# Tuning a nanobody against glycine cleavage system H protein

The target is the H protein of the glycine cleavage system from Gammaproteobacteria, a small carrier that shuttles reaction intermediates between enzymes. Our binder is a 115-residue nanobody.

Target sequence: MSNLPPQLRYTESHSWVIFEDDVLLVGITDYAQNALGDIVFVESPEDGMHYQQGQQIGMIESVKTGSDIYAPVTGKVVDVNEALINSPELINEDPYSAWIYKILPASKVEIEQLLTAKDYLNLINKN

Starting nanobody: QVQLQESGGGLVQAGGSLRLSCAVSGIIISLFHMYWYRQAPGKQRELVAIISTRGNIGYADSAKGRFTISRDNTKNTVYLQMDNLKPEDTAVYYCNARIGDDRYWGQGTQVTVSS

Co-folded model of the target and the binder:
């Protein structure tokens, strides 16, 4: 059973999201990092670029497989976690501390539609 | 039809160097993430290096500081320069392209590092 902090919001593409200081911090869930295995490369979105909700925004590669990551909301990327350039394994160690990027959301409506921890738990248990 | 063909493998003494090449046809390599994997006998295939569409580069820990991935877009070719080779680098090395959810592999090239 994956660790799912109740204060976070989640996406069907296995991102977690938290609202802090008018921006969203975004990473991948414990479920996703377990499925990937040992992570060796993270390609973050470009700082300063705009993305539509659901648009491919980056990707993660592990020793065995890779996965694309998708924007949880429409918005502008305002920061990327440069520690992940040299230390992508931080995501394996603590996925909920290893945020990948910060995005300034265009709208509160999209945030309010994100999954709660309970809804996300139901999603991953059906798979 | 996407085709990847590796070359440049062989037998080398420990401490030596090899340069692998991956000639690609059927796609324009600058538009896709390109990869080197390897598989030693009895082991799972593992990622060695990646060069992304944006030119960002990643290495597995076993390759950092010794291996260099690069590409020549005019020749549609990806390279892996391998320096300071060790016996544990002995493996079949594969070039790979990821296109959507599909992966395309070459036939591989054998690298054997003797002590």
């Amino acid at each position: 059973m994956s660790n799912l902090p109740p204060q976070l919001r989640y996406t069907e593409s296995h991102s977690w999201v938290i609202f802090e200081d008018d921006v969203l911090l975004v990473g991948i869930t414990d479920y996703a990092q377990n499925a990937l295995g040992d992570i060796v490369f993270v390609e973050s979105p470009e700082d300063g670029m705009h993305y539509q909700q659901g648009q491919q925004i980056g990707m993660i590669e592990s020793v065995k497989t890779g996965s694309d990551i998708y924007a949880p909301v429409t918005g502008k990327v305002v920061d990327v976690n440069e520690a992940l350039i040299n230390s992508p394994e931080l995501i394996n160690e603590d996925p909920y501390s290893a945020w990948i990027y910060k995005i300034l959301p265009a709208s509160k409506v999209e945030i309010e539609q994100l999954l709660t921890a309970k809804d996300y738990l139901n999603l991953i248990n059906k798979n | 039809q996407v085709q990847l063909q590796e070359s440049g493998g062989g037998l080398v003494q420990a401490g030596g160097s090899l340069r692998l090449s991956c000639a690609v046809s059927g796609i324009i390599i600058s538009l896709f993430h390109m990869y080197w994997y390897r598989q030693a006998p009895g082991k799972q295939r593992e990622l060695v290096a990646i060069i992304s569409t944006r030119g960002n580069i990643g290495y597995a820990d076993s390759a950092k500081g010794r291996f260099t991935i690069s590409r020549d877009n005019t020749k549609n070719t990806v390279y892996l320069q391998m320096d300071n080779l060790k016996p544990e680098d002995t493996a079949v090395y594969y070039c790979n392209a990821r296109i959507g959810d599909d992966r395309y592999w070459g036939q591989g090239t054998q690298v054997t590092v003797s002590s």

The site spans target strands and loops from Val40 to Glu46 and from Gln56 to Tyr70, mixing hydrophobic and acidic side chains. Numbering runs sequentially along each chain and follows no antibody scheme.

Every structure and binding outcome here is a computer prediction, with nothing measured. Each mutant is built on the best design so far, the incumbent, and compared with it. All mutations are in the nanobody.

## 1. Positions 54 and 98

Problem: How does a mutant with arginine 54 to phenylalanine (CDR2) and arginine 98 to lysine (CDR3) bind?

Solution: It is predicted to bind more weakly than the incumbent. Arg54 forms salt bridges with the target's Glu43 and Glu46 and a hydrogen bond to its Ser44 backbone, while Arg98 pairs with target Glu61 and Asp68. Phenylalanine drops one charge, and lysine offers fewer hydrogen bonds. Either could matter, and the mutant has no reliable pose.

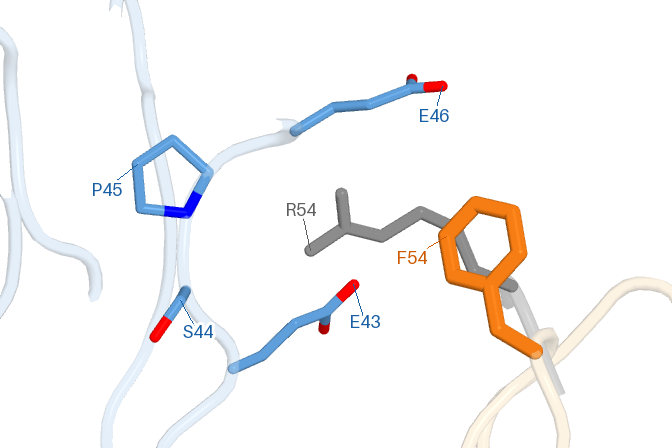
Arginine 54 to phenylalanine near Glu43, Ser44 and Glu46, with the old side chain gray, the new one orange and target residues blue. These views use one predicted model apiece and draw its polar contacts as dashes; some don't hold up in repeat predictions, and the text doesn't count them.

## 2. Position 58

Problem: What's the likely effect of glycine 58 to arginine in CDR2?

Solution: Likely a loss in binding. Gly58 only grazes the target's Phe41, and with arginine there, no convincing complex emerges. A charged group may be a poor fit beside this hydrophobic patch.

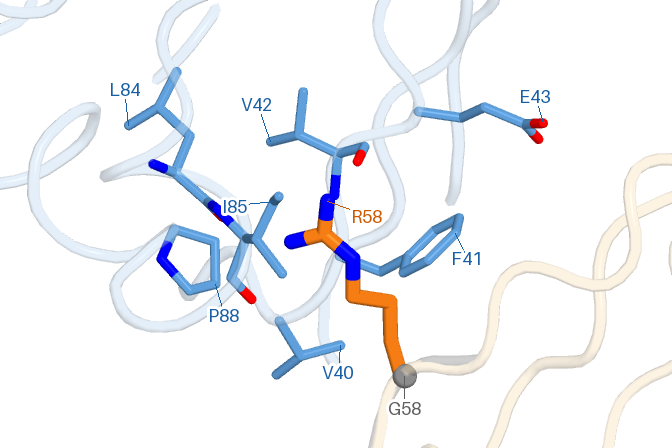
Glycine 58 to arginine, overlaid on the earlier pose near target Val40 and Phe41.

## 3. Positions 52 and 98

Problem: Do serine 52 to tyrosine (CDR2) and arginine 98 to valine affect binding?

Solution: They seem to: predicted binding weakens. Little Ser52 hydrogen-bonds to the target's Glu43, and tyrosine would put its hydroxyl much farther out. Valine cannot replace Arg98's salt bridges. The pose becomes uncertain, and either mutation could be responsible.

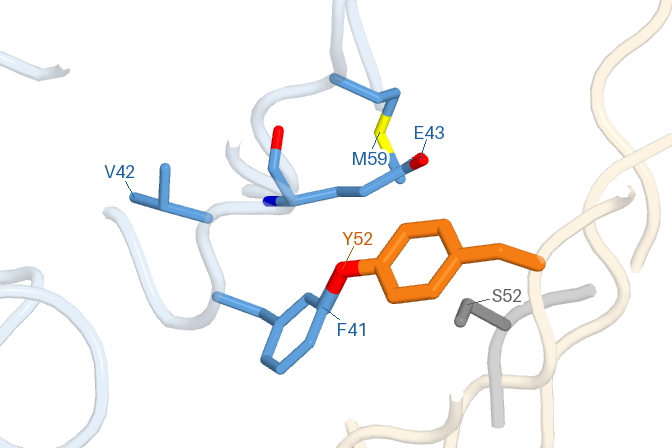
Serine 52 to tyrosine near target Phe41, Glu43 and Met59.

## 4. Positions 50 and 52

Problem: Is isoleucine 50 to glycine with serine 52 to valine, both in CDR2, an upgrade?

Solution: No, it's a predicted downgrade. Ile50 rests against the target's Phe41, Met59 and Glu61. Glycine removes that side chain, and valine lacks the hydroxyl Ser52 offers to Glu43. Together, these losses may explain why the nanobody finds no dependable placement.

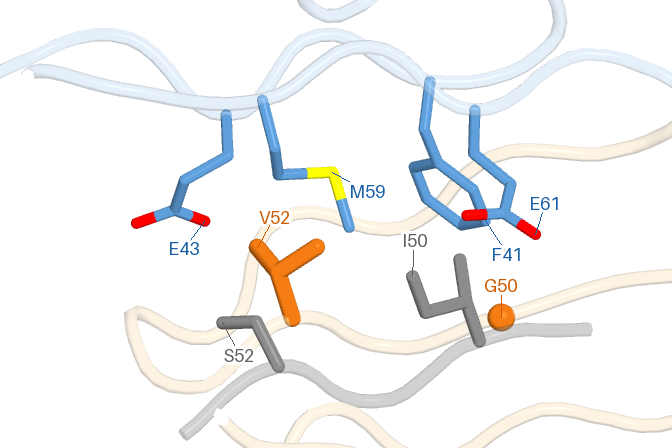
Isoleucine 50 to glycine and serine 52 to valine beside target Phe41, Glu43, Met59 and Glu61.

## 5. Positions 54 and 59

Problem: Do arginine 54 to valine and tyrosine 59 to arginine, both in CDR2, leave binding better or worse?

Solution: Neither; predicted binding looks about equal, so the incumbent stays. Val54 gives up arginine's salt bridges and makes no lasting contact, while Arg59, like the tyrosine, only brushes target Val40.

Other contacts shift. The nanobody's His33 now touches and hydrogen-bonds to Glu43, Ser52 trades its Glu43 bond for contact with Phe41, and Ile50 leaves the target's Met59 and Glu61. This rearrangement may compensate, suggesting that Arg54 is not indispensable.

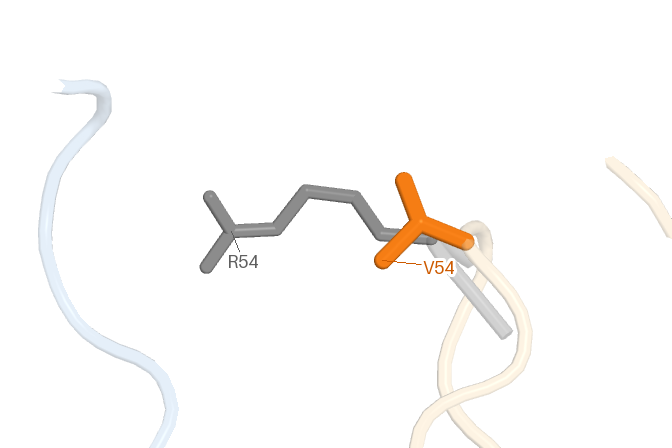
Arginine 54 to valine, with the old binder overlaid on the new pose and no target residue near enough to draw.

## 6. Positions 35 and 57

Problem: Is tyrosine 35 to arginine (CDR1) with isoleucine 57 to glutamine (CDR2) an improvement?

Solution: No, it's a predicted step backward. Tyr35 leans on and hydrogen-bonds to target Glu61, while Ile57 hardly reaches Phe41. Arginine looks like a natural partner for glutamate, but the nanobody's Arg98 and Arg103 already pair with Glu61, so another might crowd it. With no trustworthy pose and two mutations, that remains a guess.

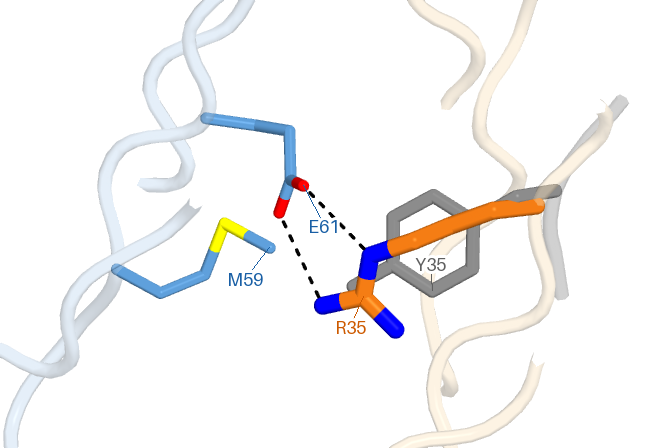
Tyrosine 35 to arginine beside target Met59 and Glu61.

## 7. Position 35

Problem: How does the tyrosine 35 to histidine mutant bind compared with the incumbent?

Solution: It is predicted to bind more tightly and becomes the incumbent. His35 keeps the hydrogen bond to target Glu61, though it loses tyrosine's packing.

Elsewhere, the nanobody's His33 gains hydrogen bonds to target Gln56 and Asp68, Arg98 settles against Gly66, and Arg54 loses its Glu46 salt bridge. A more compact hydrogen-bonding ring may let the neighbors seat better.

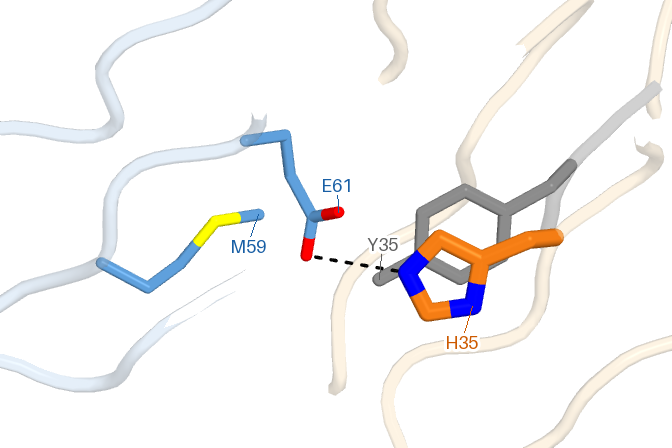
Tyrosine 35 to histidine beside target Met59 and Glu61.

## 8. Positions 56 and 58

Problem: What's the likely effect of asparagine 56 to serine with glycine 58 to tyrosine, both in CDR2?

Solution: Likely a gain in binding, and both mutations carry forward. Ser56 preserves asparagine's hydrogen bond to target Glu43 without pressing against it. Tyr58 covers the target's Val40 and Phe41, where glycine offered almost nothing, though His33 loses its Gln56 bond.

The new hydrophobic contact is a plausible cause, but the two mutations are not tested separately. Since tyrosine fits, arginine's earlier trouble at position 58 probably goes beyond size.

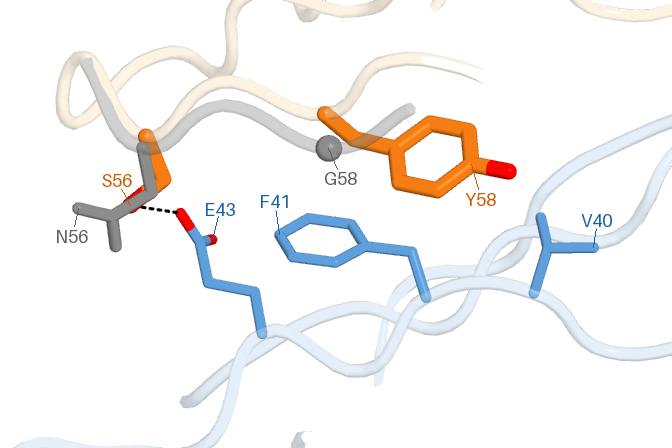
Asparagine 56 to serine and glycine 58 to tyrosine beside target Val40, Phe41 and Glu43.

## 9. Positions 52 and 54

Problem: Do serine 52 to threonine and arginine 54 to tyrosine affect binding?

Solution: They seem to: predicted binding weakens sharply, with no credible pose. Both original residues engage target Glu43, Ser52 by a hydrogen bond and Arg54 by a salt bridge. Threonine keeps a hydroxyl but adds a methyl, and tyrosine removes the charge. Disturbing two partners of one glutamate may be too much.

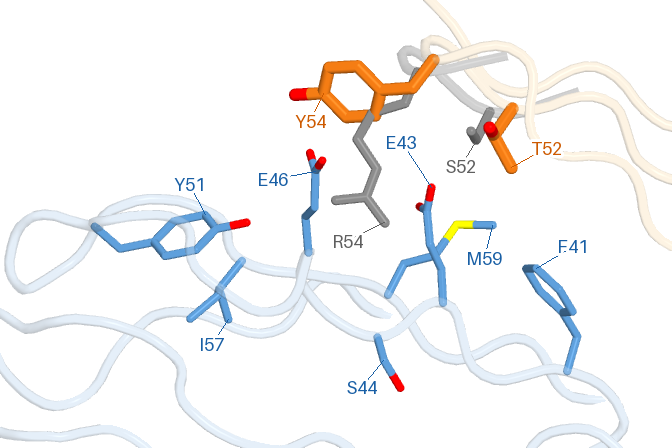
Serine 52 to threonine and arginine 54 to tyrosine near target Phe41, Glu43 and Ser44.

## 10. Positions 50 and 98

Problem: Is isoleucine 50 to tyrosine with arginine 98 to glutamine an upgrade?

Solution: No, it's a large predicted downgrade. In the incumbent, Ile50 touches target Glu61, and Arg98 bridges Glu61 and Asp68 while lying along Gly66 and Ser67.

The mutant docks differently. Tyr50 meets the target's Phe41 and Ile85 and hydrogen-bonds to the backbone of Val42 and Ser44, while Gln98 bonds to the Val40 backbone. These new contacts apparently cannot make up for the arrangement they replace.

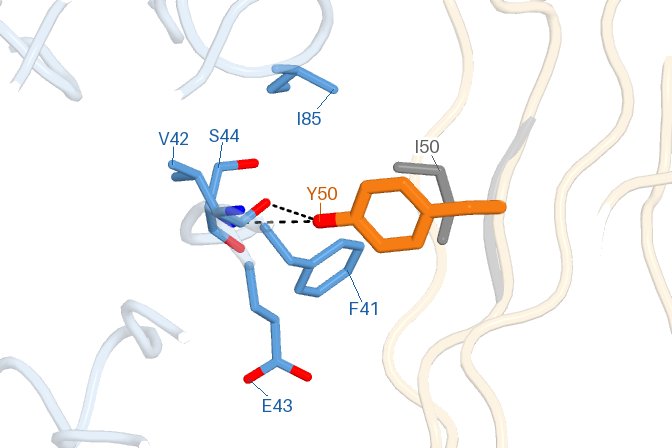
Isoleucine 50 to tyrosine near target Phe41, Val42, Ser44 and Ile85, with the old binder overlaid on the new pose.

## 11. Positions 98 and 103

Problem: Do arginine 98 to tyrosine and arginine 103 to leucine, both in CDR3, leave binding better or worse?

Solution: Much worse, by prediction. Tyrosine cannot form Arg98's salt bridges, and leucine's side chain cannot supply the hydrogen bond Arg103 now makes to target Thr65. Removing two positive charges near an acidic patch may be why no clear pose survives.

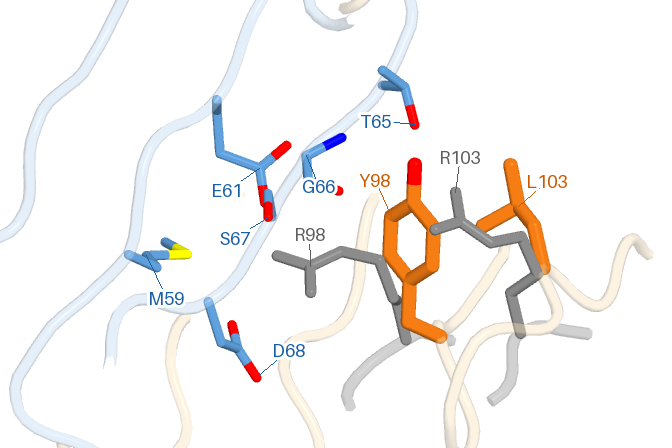
Arginine 98 to tyrosine and arginine 103 to leucine, overlaid on the earlier pose near target Glu61, Thr65 and Asp68.

## 12. Positions 56 and 98

Problem: Is serine 56 to lysine with arginine 98 to lysine an improvement?

Solution: No, it's a big predicted step backward, and the docking is unresolved. Lys56 replaces a short hydrogen-bond donor to target Glu43 with a long, flexible one. Lys98 stays positive but may span Glu61 and Asp68 less well than arginine's broad guanidinium group. Added positive charge evidently guarantees nothing here.

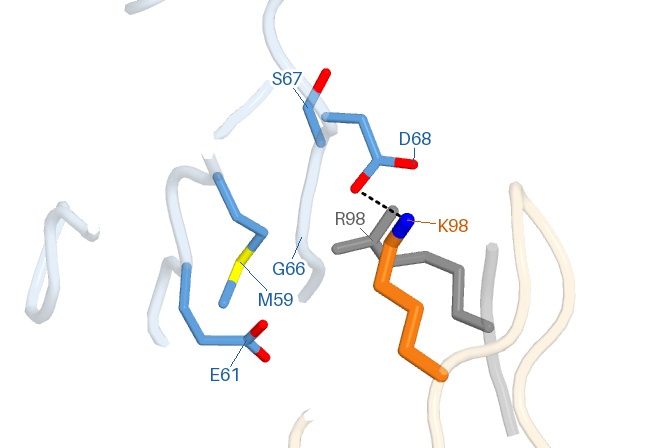
Arginine 98 to lysine near target Glu61, Gly66, Ser67 and Asp68.

## 13. Positions 52 and 54

Problem: How does a mutant with serine 52 to glutamate and arginine 54 to aspartate bind?

Solution: It is predicted to bind far more weakly than the incumbent. Two partners of the target's Glu43 become acids themselves, with target Glu46 also nearby. Charge repulsion is a reasonable explanation, though there is no firm pose to inspect.

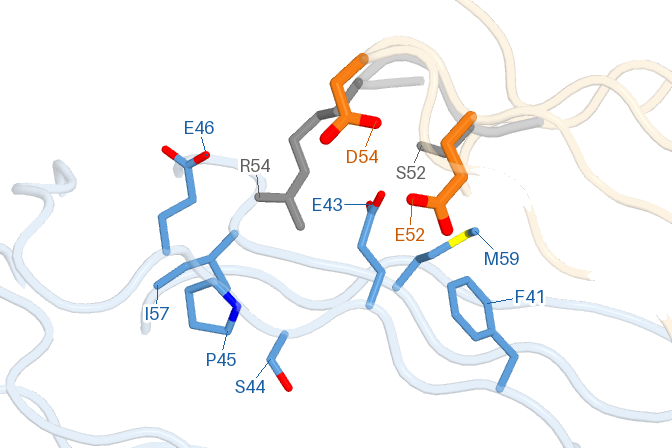
Serine 52 to glutamate and arginine 54 to aspartate, overlaid on the earlier pose near target Glu43, Ser44 and Glu46.

## 14. Positions 98 and 99

Problem: What's the likely effect of arginine 98 to lysine with isoleucine 99 to valine, both in CDR3?

Solution: Likely a large loss in binding, without a well-defined complex. Ile99 only skims the target's Gln56 and Asp68, and valine is just one carbon smaller. Suspicion therefore falls on replacing Arg98 and its two salt bridges, although valine's role cannot be excluded.

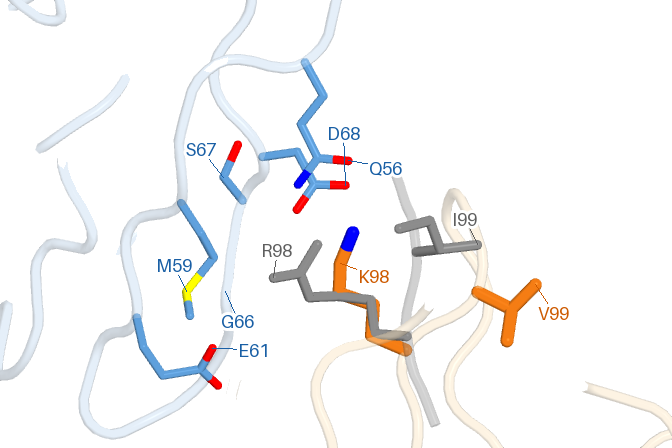
Arginine 98 to lysine and isoleucine 99 to valine near target Gln56, Glu61 and Asp68.

## 15. Positions 50 and 99

Problem: Do isoleucine 50 to methionine and isoleucine 99 to leucine affect binding?

Solution: They seem to: predicted binding improves greatly, making this mutant the incumbent. Ile50 had come to touch only target Glu61, whereas Met50 reaches Phe41 and Met59 too. Leu99, like isoleucine, makes only glancing contact with Gln56 and Asp68.

Methionine's flexible, unbranched chain may fill this space better. The contacts point to it, but leucine could also contribute.

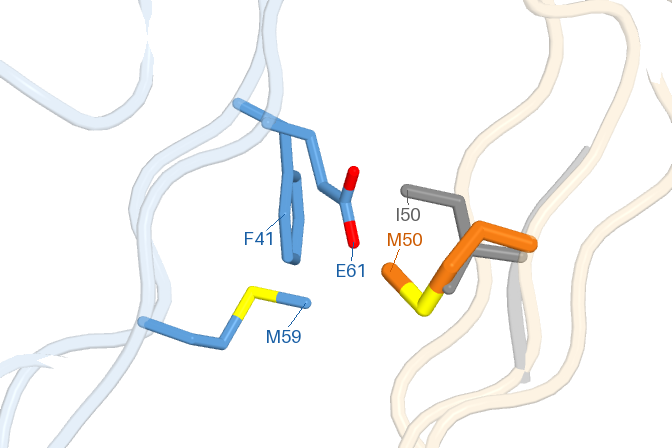
Isoleucine 50 to methionine beside target Phe41, Met59 and Glu61.

## 16. Positions 54 and 98

Problem: Is arginine 54 to isoleucine with arginine 98 to valine an upgrade?

Solution: No, it's a steep predicted downgrade, with no settled pose. These hydrophobic side chains cannot make salt bridges to the target's Glu43, Glu61 or Asp68. Valine was tolerated at position 54 in an earlier background, so position 98 is the stronger suspect.

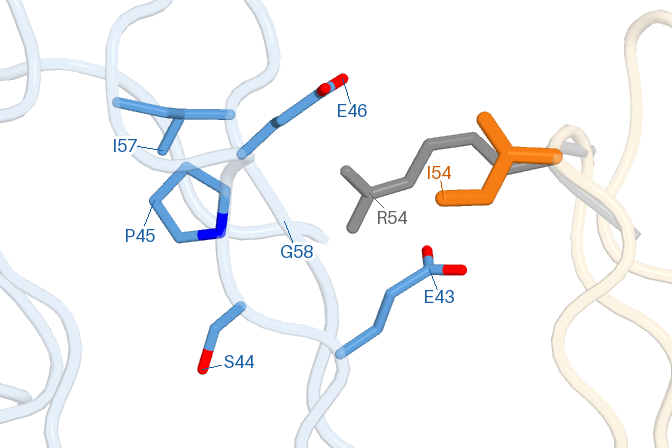
Arginine 54 to isoleucine near target Glu43, Ser44 and Glu46.

## What this target wants

The best design is mutant 15, with a confidently modelled interface and far better predicted binding than the start. It carries tyrosine 35 to histidine, isoleucine 50 to methionine, asparagine 56 to serine, glycine 58 to tyrosine and isoleucine 99 to leucine.

Final nanobody: QVQLQESGGGLVQAGGSLRLSCAVSGIIISLFHMHWYRQAPGKQRELVAMISTRGSIYYADSAKGRFTISRDNTKNTVYLQMDNLKPEDTAVYYCNARLGDDRYWGQGTQVTVSS

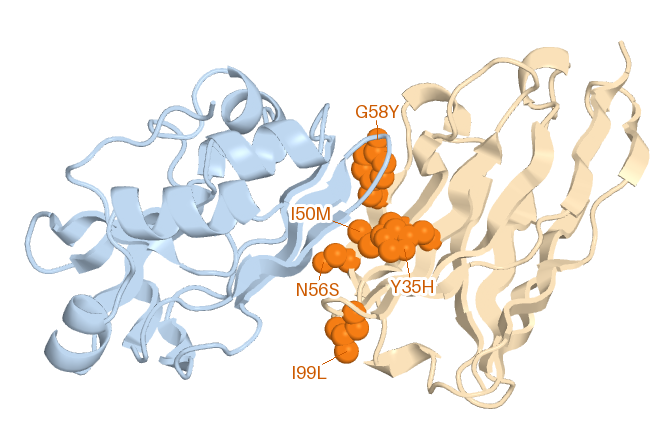
The final complex, with the target pale blue, the nanobody pale orange and the mutated side chains as orange spheres.

The predictions favor hydrophobic cover for the target's Val40, Phe41 and Met59, supplied by a flexible Met50 and an aromatic Tyr58. Alongside, the nanobody's framework Leu47 touches target Val63 and shares a backbone hydrogen bond with it.

They also favor well-placed donors for the target's acids. Glu61 and Asp68 take Arg98, supported by His35, His33 and the Gly100 backbone, while the nanobody's Arg103 bonds to target Thr65 and Gly66. Glu43 takes the small Ser52 and Ser56, plus the apparently more negotiable Arg54.

The main thing to avoid is replacing Arg98: every mutant that does so is predicted to bind worse, even with lysine, though each has a second mutation. With the same caveat, the predictions discourage larger residues at 52, acids facing Glu43, glycine or tyrosine at 50, arginine at 35 and lysine at 56. Arginine at 58 is disfavored on its own.